An antibody Fv against a Roseobacteraceae helix-turn-helix protein

The target was a helix-turn-helix protein from Roseobacteraceae, possibly one domain of a longer chain: MLNDLGLAIRKQRNFLKLTLADLSVKCGLSKPALSEIENGKRDIRITSLLRISSGLGVKMEELLRKDVSKGLSEDEAGDGIDLSEMM

The starting binder was an antibody Fv, numbered here sequentially along each chain: VH: EVQLVESGPALVKPTQTLTLTCSFSGFSLDDDGVAESWIRQPPGKALEWLALIVSHGDQQYITYSSSLKTRLTISKDTSKSQVVLTMTNMDPVDTATYYCARSEDGEDDEDDSFDLWGRGTLVTVSS VL: QPVLTQPPSASGTPGQRVTISCSGSSSNFGRYDISWYQQVPGTAPKLLIYGNSNRPSGVPDRFSGSKSATSASLAISGLQSEDEADYYCAASLTITTFEVVFGGGTKLTVL

Predicted starting complex, target first:
Amino acid sequence: MLNDLGLAIRKQRNFLKLTLADLSVKCGLSKPALSEIENGKRDIRITSLLRISSGLGVKMEELLRKDVSKGLSEDEAGDGIDLSEMM
Amino acid sequence: EVQLVESGPALVKPTQTLTLTCSFSGFSLDDDGVAESWIRQPPGKALEWLALIVSHGDQQYITYSSSLKTRLTISKDTSKSQVVLTMTNMDPVDTATYYCARSEDGEDDEDDSFDLWGRGTLVTVSS
Amino acid sequence: QPVLTQPPSASGTPGQRVTISCSGSSSNFGRYDISWYQQVPGTAPKLLIYGNSNRPSGVPDRFSGSKSATSASLAISGLQSEDEADYYCAASLTITTFEVVFGGGTKLTVL
């Protein structure tokens, strides 16, 4: 799971042509922390993942899902997204 | 002054639904990375975390204690500066002091702790 | 569910150094950030340590935290009578843990 998340972050960062330094500025996490996260070395806090997703211009649930074909659930529209269901 | 205040019934009958409100002052519920949790403590017993809600952008993210998930609902009403917890099918074992607590996003990947607590409200579940 | 284990009690005399341990039930403990809370009887908990070792403003520097791959410790140096309280560790919310977990608490008695 951490490896898959790290690869998803790196893939999105590369798609946007951002360096690690560019993402660091956008999300407020240090380059060493981002490197550990992308390499699956760190069990990231949820709030830090929210900052990364914002810096990458995607929703956090897009980074957590592995090739999910399902659309947004109706629970996401008004009641908040249950973090345990995004895995 | 930054404050959290819990409110709700002091007495609930078994099987009833408990509704607790956490009222906020002195800070914004809409700030990214500001989270509210509910934590309870049965008399003389340990703290037990129940639920968390955190805002990011226009989206709310929630999580529940896995053992109580089917009984809990947490929601935020930013127009009233309130977070609401609902717990269904109350039982005498749910007698506890219920706290609301805030956590804030810190520097780098380091801060996810409860830096502000309400005074707590005692809820007694009595048949 | 991860379980955080604390000794149920600890004691010391004024001026001494006391440590309170917190250990996890899973091999993932080294990946968790640990916070510590003080609860004086009849009051709400108060944050003492966050991010394993950081003190918030207003917490005396005689409180310190540390963490290894297998356990975390709260240390109280220069023990004072007002330190008599319950102490809880908690594990942070992460993408591998979808809930906050508290330890069972340690009752500290100042003799």
């Amino acid at each position: 799971m951490l490896n898959d998340l790290g690869l998803a972050i790196r893939k999105q960062r590369n798609f946007l042509k951002l360096t690690l330094a560019d993402l660091s500025v956008k999300c407020g996490l240090s380059k060493p922390a981002l490197s550990e996260i992308e390499n699956g070395k760190r069990d990231i806090r949820i709030t830090s993942l929210l900052r990364i997703s914002s810096g990458l211009g995607v929703k956090m649930e897009e980074l957590l899902r592995k090739d999910v074909s399902k659309g947004l659930s109706e629970d996401e529209a008004g009641d908040g997204i249950d973090l345990s269901e995004m895995m | 002054e930054v404050q959290l205040v819990e409110s709700g019934p002091a007495l609930v009958k078994p099987t009833q639904t408990l509704t607790l409100t956490c009222s906020f002052s002195g800070f914004s519920l809409d700030d990214d990375g500001v989270a509210e949790s509910w934590i309870r403590q049965p008399p003389g017993k340990a703290l037990e975390w129940l639920a968390l809600i955190v805002s990011h952008g226009d989206q709310q993210y929630i999580t529940y204690s896995s053992s109580l998930k089917t009984r809990l609902t947490i929601s935020k009403d930013t127009s009233k500066s309130q977070v609401v917890l609902t717990m269904t099918n109350m039982d005498p074992v749910d007698t506890a002091t219920y706290y609301c607590a805030r956590s804030e996003d810190g520097e780098d990947d380091e801060d996810d702790s409860f830096d502000l607590w309400g005074r707590g409200t005692l809820v007694t579940v009595s048949s | 569910q991860p379980v955080l284990t604390q000794p149920p009690s600890a004691s010391g005399t004024p001026g001494q150094r006391v440590t309170i341990s917190c250990s996890g039930s899973s091999s993932n403990f080294g990946r968790y950030d640990i916070s510590w809370y003080q609860q004086v009887p009849g009051t709400a908990p108060k944050l003492l340590i966050y991010g394993n070792s950081n003190r918030p403003s207003g917490v005396p520097d005689r409180f310190s935290g540390s963490k290894s791959a297998t356990s975390a410790s709260l240390a109280i140096s220069g023990l004072q009578s007002e330190d008599e309280a319950d102490y809880y560790c908690a594990a942070s919310l992460t993408i591998t843990t979808f809930e906050v977990v508290f330890g069972g608490g340690t009752k500290l008695t100042v003799l």

The site centred on the target loop from Gly40 to Arg45 and the helix that follows, including Ile46, Thr47, Ser48, Leu50 and Arg51. Heavy-chain CDR-H3 faced the target's arginines, light-chain CDR-L3 lay along Asp43 to Ile46, and heavy-chain CDR-H2 met the target's tail around Ile81 and Leu83. Every structure and binding effect here was computed, and none was measured. The best design at any moment, the incumbent, served as parent and comparison for the next variant.

We began with light-chain Thr96Ser. The threonine hydrogen-bonded to target Asp43 and rested against Met1 and Leu2. Predicted affinity roughly matched the incumbent's, so threonine stayed. Serine kept the hydrogen bonds and lost the packing, suggesting that the methyl group contributed little.

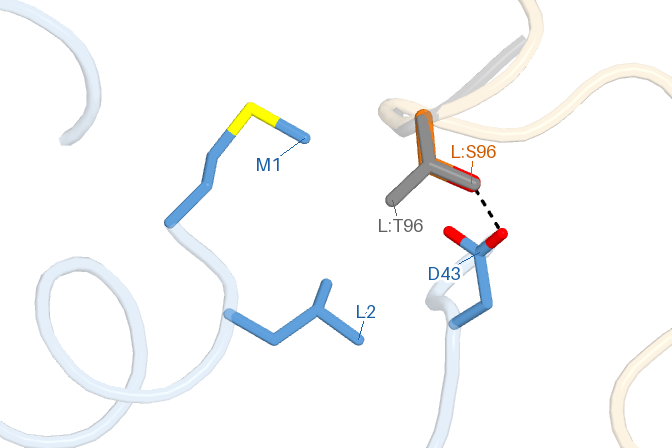
Light-chain Thr96Ser beside target Met1, Leu2 and Asp43, with the old side chain gray, the new one orange and target residues blue. Here and below, any dashes link polar atoms that lie close in one sampled model; the discussion ignores those that don't recur across predictions.

Light-chain Arg31Lys changed a CDR-L1 residue that leaned on target Asp43. The thing to know is that it strengthened the predicted interaction, and this variant became the incumbent. Lysine lay along target Lys41 to Asp43, hydrogen-bonded to the Gly40 backbone and paired backbone to backbone with Asp43. The charge was unchanged, so perhaps the slimmer side chain let the loops settle together.

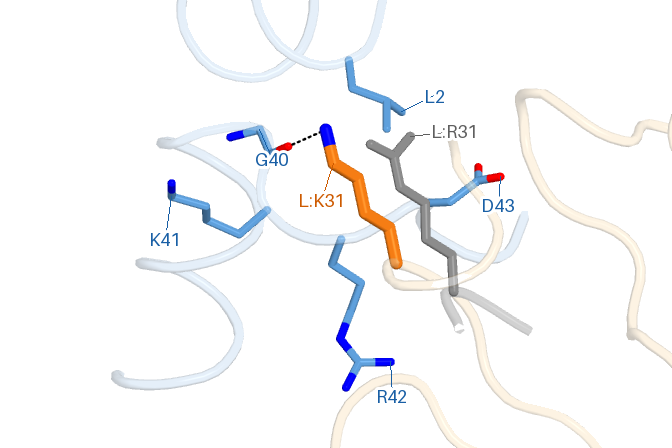
Light-chain Arg31Lys with the target loop from Gly40 to Asp43.

Next came heavy-chain His56Phe with light-chain Thr94Lys/Phe98Leu. His56 touched target Leu50 and Arg51, with hydrogen bonds to the Leu50 backbone and Ser54. Thr94 hydrogen-bonded to target Asp43, and Phe98 lay on Ser84 and Met87. Predicted recognition was better, and all three mutations were carried forward. Phe56 and Lys94 kept their predecessors' packing without the hydrogen bonds, while Leu98 additionally reached target Ile46 and Leu83. A closer hydrophobic fit may have helped, though no single mutation could be credited.

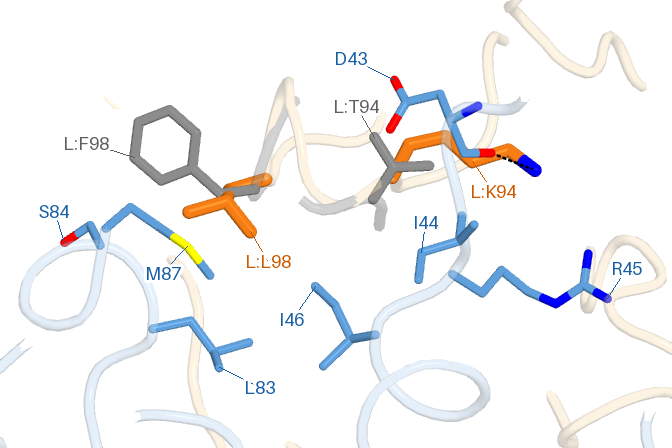
Light-chain Thr94Lys/Phe98Leu with target Asp43 to Ile46, Leu83, Ser84 and Met87.

We then had heavy-chain Asp109Arg with light-chain Thr96Val. Asp109 made salt bridges to target Arg42 and Arg45 and hydrogen bonds to Ser48 and the Arg45 backbone, while Thr96 bonded to Asp43. With these swapped in, the Fv ended up a weaker predicted binder and was set aside. Arg109 lost both bridges and sat near the like charge of target Arg51, and Val96 lacked the hydroxyl for Asp43. Either change could have been costly.

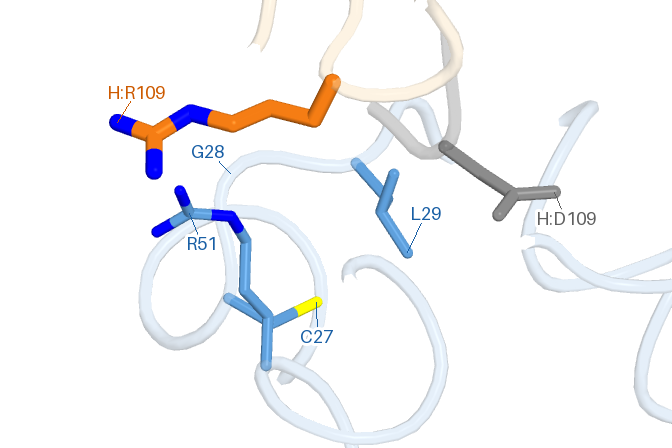
Heavy-chain Asp109Arg near target Gly28, Leu29 and Arg51, with the old binder laid onto the new pose.

Light-chain Ile95Leu altered a residue nestled against target Ile44, Ile46, Leu49, Leu64 and Met87, its backbone bonded to Asp43 and Ile44. Computed affinity was about level with the incumbent, which stood. Leucine preserved those contacts and added target Met1, so this hydrophobic patch apparently accepted either shape.

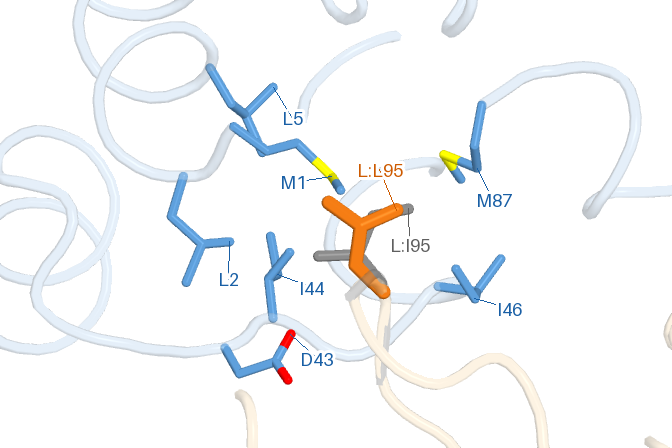
Light-chain Ile95Leu among target Met1, Ile44, Ile46 and Met87.

Heavy-chain Asp109Gly with light-chain Lys94Thr changed the aspartate bridging target Arg42 and Arg45 and the lysine lying along Asp43 to Arg45. The pair weakened the modelled interaction and was dropped. Thr94 regained its hydrogen bond to target Asp43, but Gly109 kept only a backbone bond to Ser48. The missing carboxylate was a plausible cause.

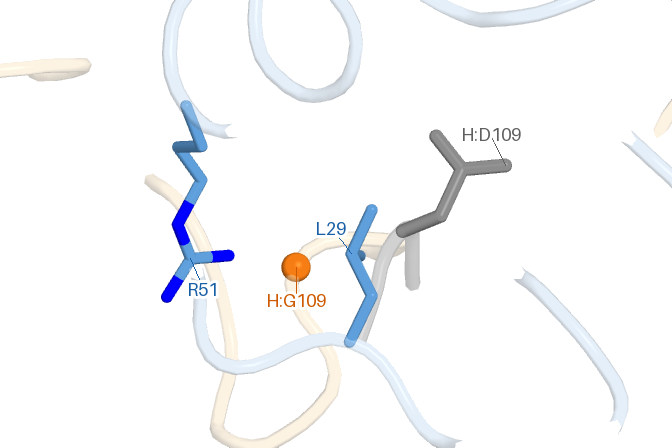
Heavy-chain Asp109Gly near target Leu29 and Arg51, with the old binder laid onto the new pose.

Heavy-chain Asp109Gly was then tried alone, removing the same partner of target Arg42, Arg45 and Ser48. Predicted recognition was poorer, and the aspartate stayed. Glycine only grazed the target. This isolated position 109, and suggested that its charge and hydrogen bonds suited the basic loop, although glycine's flexibility might also have mattered.

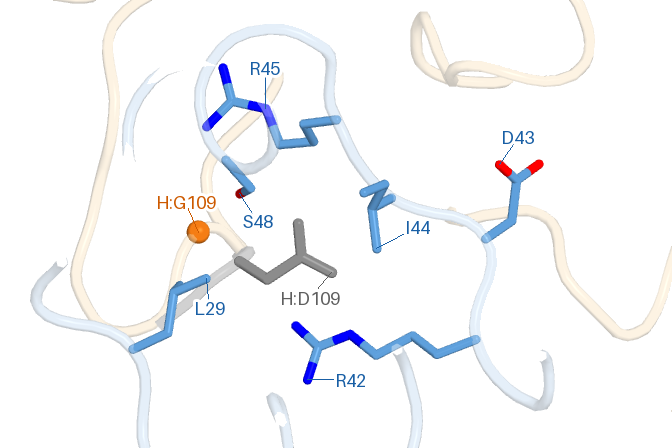
Heavy-chain Asp109Gly with target Arg42, Arg45 and Ser48.

In heavy-chain Tyr61Phe/Asp112Trp, the original tyrosine sat against target Leu50, Met60, Ile81 and Leu83, and the aspartate only brushed Arg45. The Fv ended up a much weaker predicted binder, and neither mutation was kept. Phe61 gained target Ile46 but left Leu50 and Ile81, and Trp112 lay against Arg45. Heavy-chain Ile62 also lost its backbone bond to target Leu83, so a loosened hold on the tail may have been responsible.

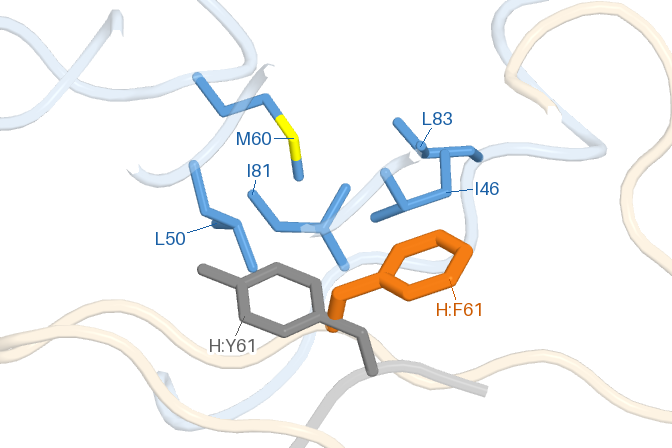
Heavy-chain Tyr61Phe among target Ile46, Leu50, Met60, Ile81 and Leu83.

Heavy-chain Asp105Trp came with light-chain Lys31Ser/Leu93Arg. Asp105 hydrogen-bonded to target Thr47 and formed a salt bridge with Arg51. Lys31 by then touched target Leu2, and Leu93 touched Ile46. Predicted affinity fell far below that of the incumbent, which remained. Trp105 lay on target Ile46 and Thr47 without either polar bond, while Ser31 and Arg93 scarcely reached the target. Lost charge pairing and lost packing could both have contributed.

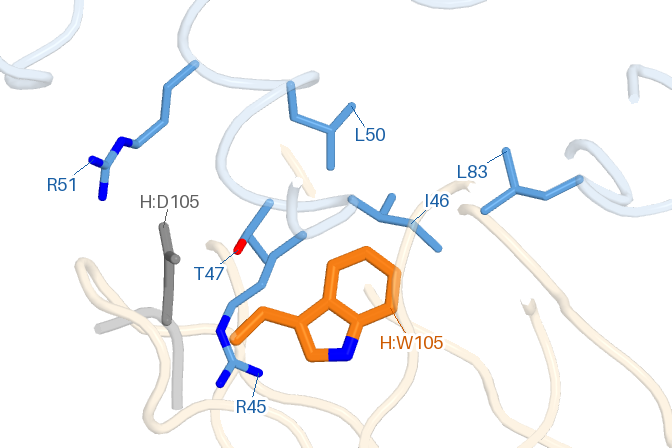
Heavy-chain Asp105Trp with target Ile46, Thr47 and Arg51.

Light-chain Ile95Asn returned to the residue set against target Ile44, Ile46, Leu49, Leu64 and Met87. It greatly weakened the predicted interaction and was discarded. The complex could not be modelled reliably, leaving no new contacts to interpret. Since leucine had been tolerated, the likely problem was a polar amide in a greasy patch.

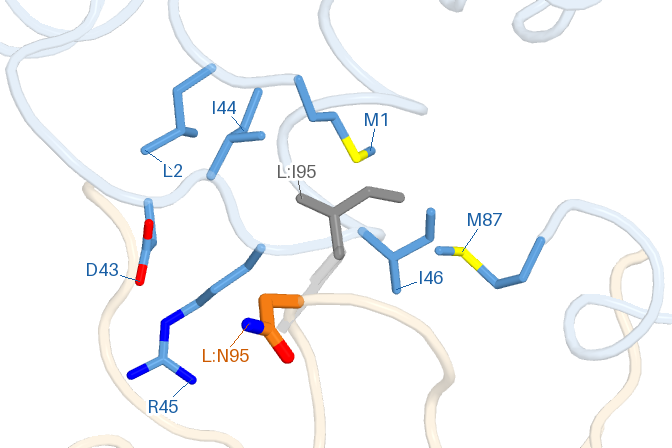
Light-chain Ile95Asn with target Ile44, Ile46 and Met87.

Heavy-chain Asp108Tyr replaced a residue that hydrogen-bonded to both the side chain and backbone of target Ser30. Computed recognition was poorer, so the incumbent held. Tyrosine still touched Ser30 but made neither bond, suggesting that bulk was no substitute for a compact hydrogen-bond acceptor.

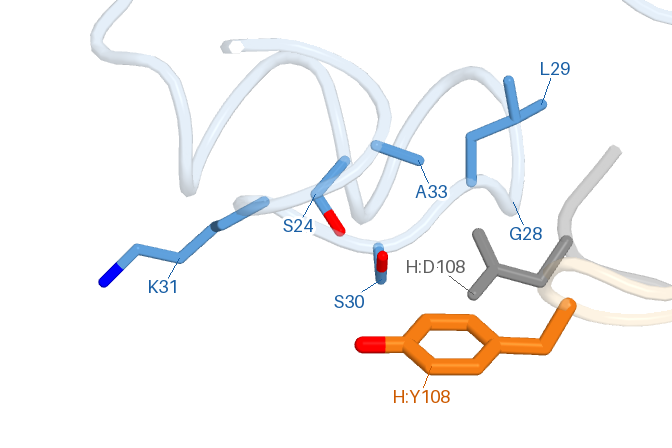
Heavy-chain Asp108Tyr near target Leu29, Ser30 and Lys31.

The next variant combined heavy-chain Gln60Tyr/Asp105Gln with light-chain Leu98Tyr. Gln60 paired through its backbone with target Ile81, Asp105 held Thr47 and Arg51, and Leu98 touched Ile46, Leu83, Ser84 and Met87. The result was a far weaker predicted binder, which was not retained. Tyr60 kept the backbone pairing, but Gln105 lost the salt bridge and hydrogen bond, and Tyr98 lost target Ile46 and Leu83. Those losses seemed the likelier causes.

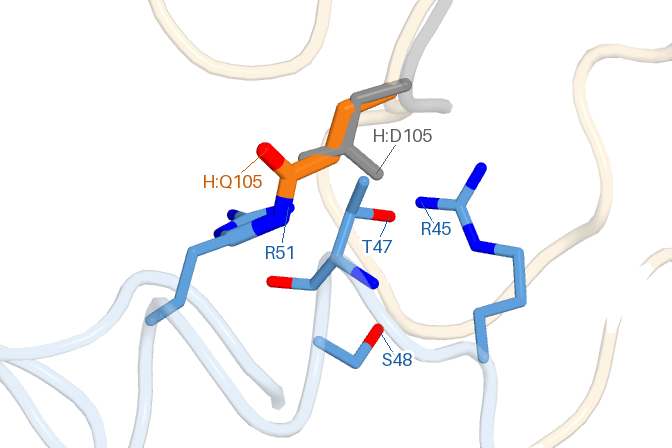
Heavy-chain Asp105Gln with target Arg45, Thr47 and Arg51.

Heavy-chain Asp111Gln was joined by light-chain Leu93Ala/Leu98Tyr. Asp111 lay at the fringe of target Arg45, and both leucines contacted Ile46. Modelled affinity dropped steeply, leaving the incumbent in place. Gln111 made a backbone bond to target Arg45, but Ala93 hardly reached Ile46 and Tyr98 no longer packed there. Uncovering that isoleucine may have been costly, though the mutations were not separated.

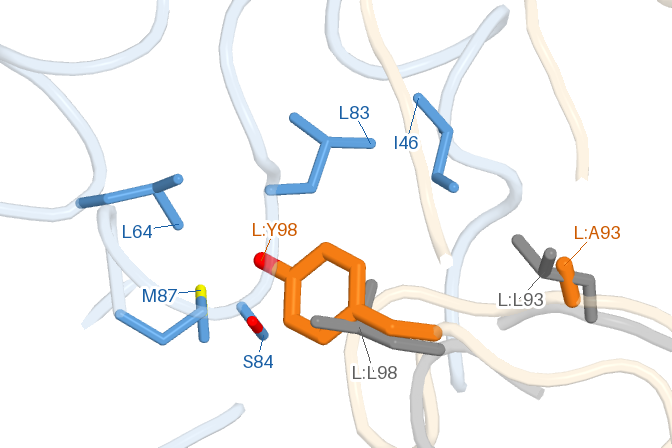
Light-chain Leu98Tyr/Leu93Ala with target Ile46, Leu83, Ser84 and Met87.

Light-chain Leu98Arg changed only the leucine spanning target Ile46, Leu83, Ser84 and Met87. It weakened the predicted interaction, and leucine stayed. Arginine hydrogen-bonded to the target Leu83 backbone but gave up Ile46 and Ser84. Like phenylalanine and tyrosine, it missed Ile46, hinting that a compact aliphatic side chain fitted best.

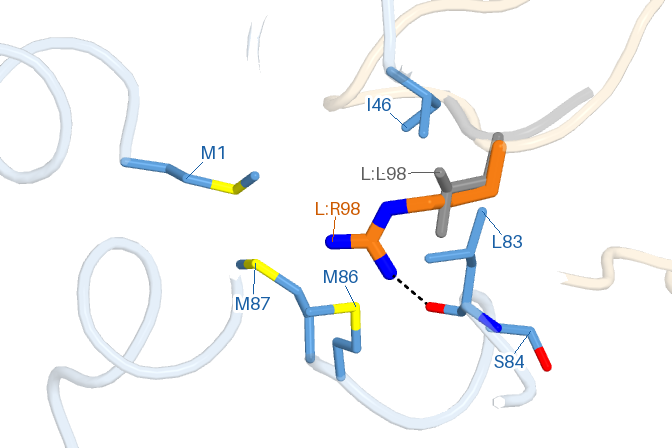
Light-chain Leu98Arg with target Ile46, Leu83, Ser84 and Met87.

Heavy-chain Val54Lys/Asp111Trp altered two residues in only glancing contact with target Thr47 and Arg45, respectively. Predicted recognition was poorer, and the pair was dropped. Both replacements remained peripheral, so their own contacts did not explain the result. Heavy-chain Asp109 did lose its bridge to target Arg45, and a more positive binder may have suited this basic surface less well.

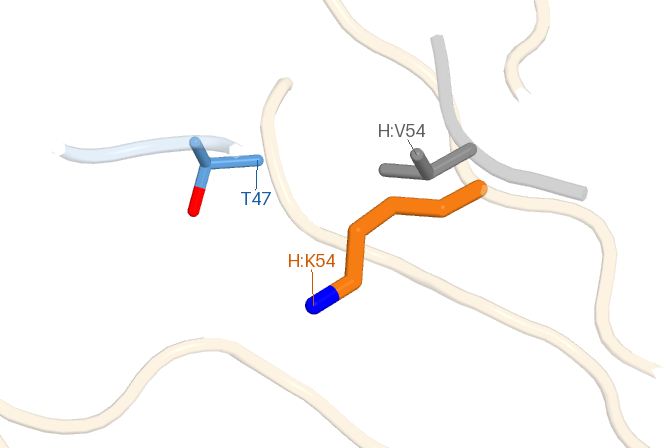
Heavy-chain Val54Lys near target Thr47.

Heavy-chain Gln60Asp/Asp112Tyr changed the backbone partner of target Ile81 and an aspartate just skimming Arg45. With these in, the Fv ended up a stronger predicted binder and became the incumbent. Asp60 kept the backbone pairing, while Tyr112 had no lasting target contact. Heavy-chain Asp111 took over the bridge to target Arg45 from Asp109, and heavy-chain Asp108 gained a backbone bond to target Arg51. The benefit may have been indirect, through a rearranged CDR-H3, and could not be assigned to either mutation.

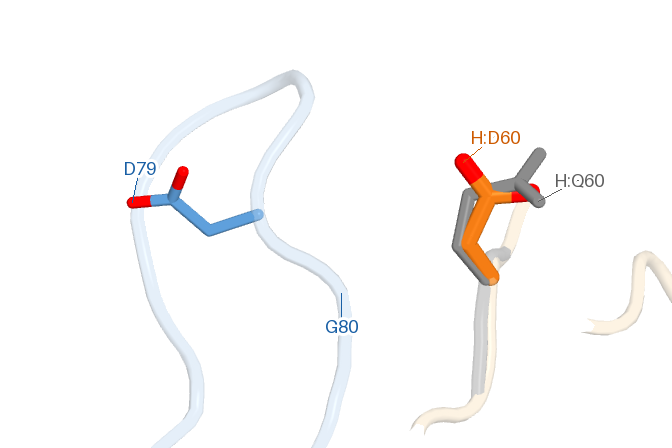
Heavy-chain Gln60Asp near target Asp79 and Gly80.

Heavy-chain Asp105Leu/Asp111Leu replaced two aspartates that both now formed salt bridges with target Arg45, with Asp105 also holding Arg51 and Thr47. Predicted affinity decreased sharply, and the incumbent stayed. No trustworthy model of the complex emerged. Leucines cannot pair with arginine's charge, which was the probable reason.

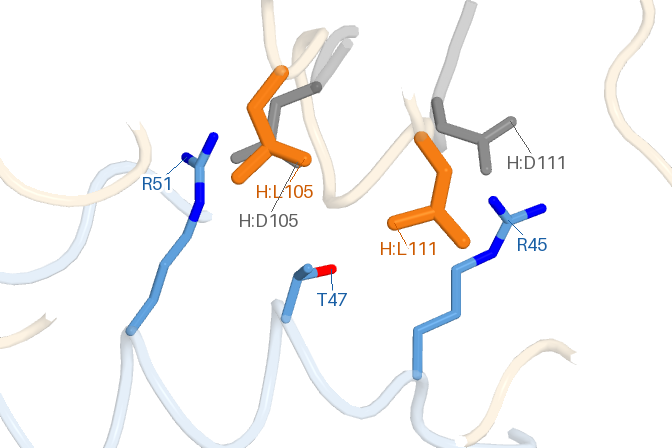
Heavy-chain Asp105Leu/Asp111Leu with target Arg45, Thr47 and Arg51.

The best design overall thus carried heavy-chain His56Phe/Gln60Asp/Asp112Tyr and light-chain Arg31Lys/Thr94Lys/Phe98Leu. Its interface was modelled confidently, and it was predicted to bind far better than the starting Fv.

Its sequence was: VH: EVQLVESGPALVKPTQTLTLTCSFSGFSLDDDGVAESWIRQPPGKALEWLALIVSFGDQDYITYSSSLKTRLTISKDTSKSQVVLTMTNMDPVDTATYYCARSEDGEDDEDYSFDLWGRGTLVTVSS VL: QPVLTQPPSASGTPGQRVTISCSGSSSNFGKYDISWYQQVPGTAPKLLIYGNSNRPSGVPDRFSGSKSATSASLAISGLQSEDEADYYCAASLKITTLEVVFGGGTKLTVL

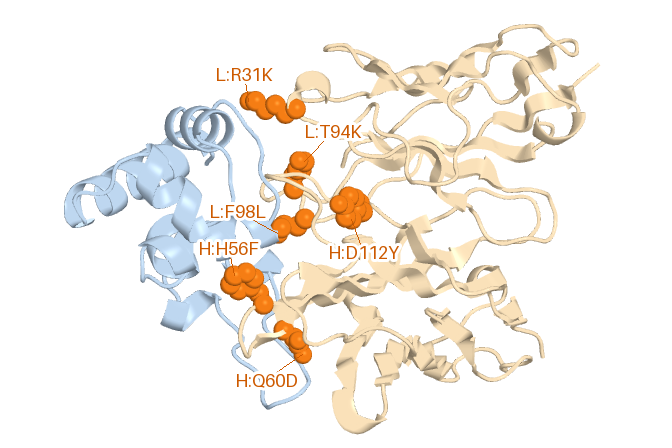
The final complex, with the target pale blue, the binder pale orange and side chains that differ from the start as orange spheres.

So what did this target want? The predictions favored an acidic CDR-H3, with aspartates at heavy-chain 105, 109 and 111 facing target Arg42, Arg45 and Arg51, and another at 108 bonding to target Ser30. The evidence was cleanest for 108 and 109, which were each changed alone. They also favored aliphatic side chains around target Ile46: isoleucine or leucine at light-chain 95, leucine at 98 and, less certainly, leucine at 93. Lysine was preferred to arginine at light-chain 31, and either threonine or serine served at 96, beside target Asp43.

On the heavy-chain side, the best design placed Phe56 and Tyr61 against target Leu50 and paired the backbones of residues 60 and 62 with the target's tail, though none of these was tested alone. The changes to avoid, by these predictions, were stripping charge from the aspartates that engaged the target, putting positive charge beside its arginines, and bringing polar or charged side chains into the hydrophobic patch around Ile46.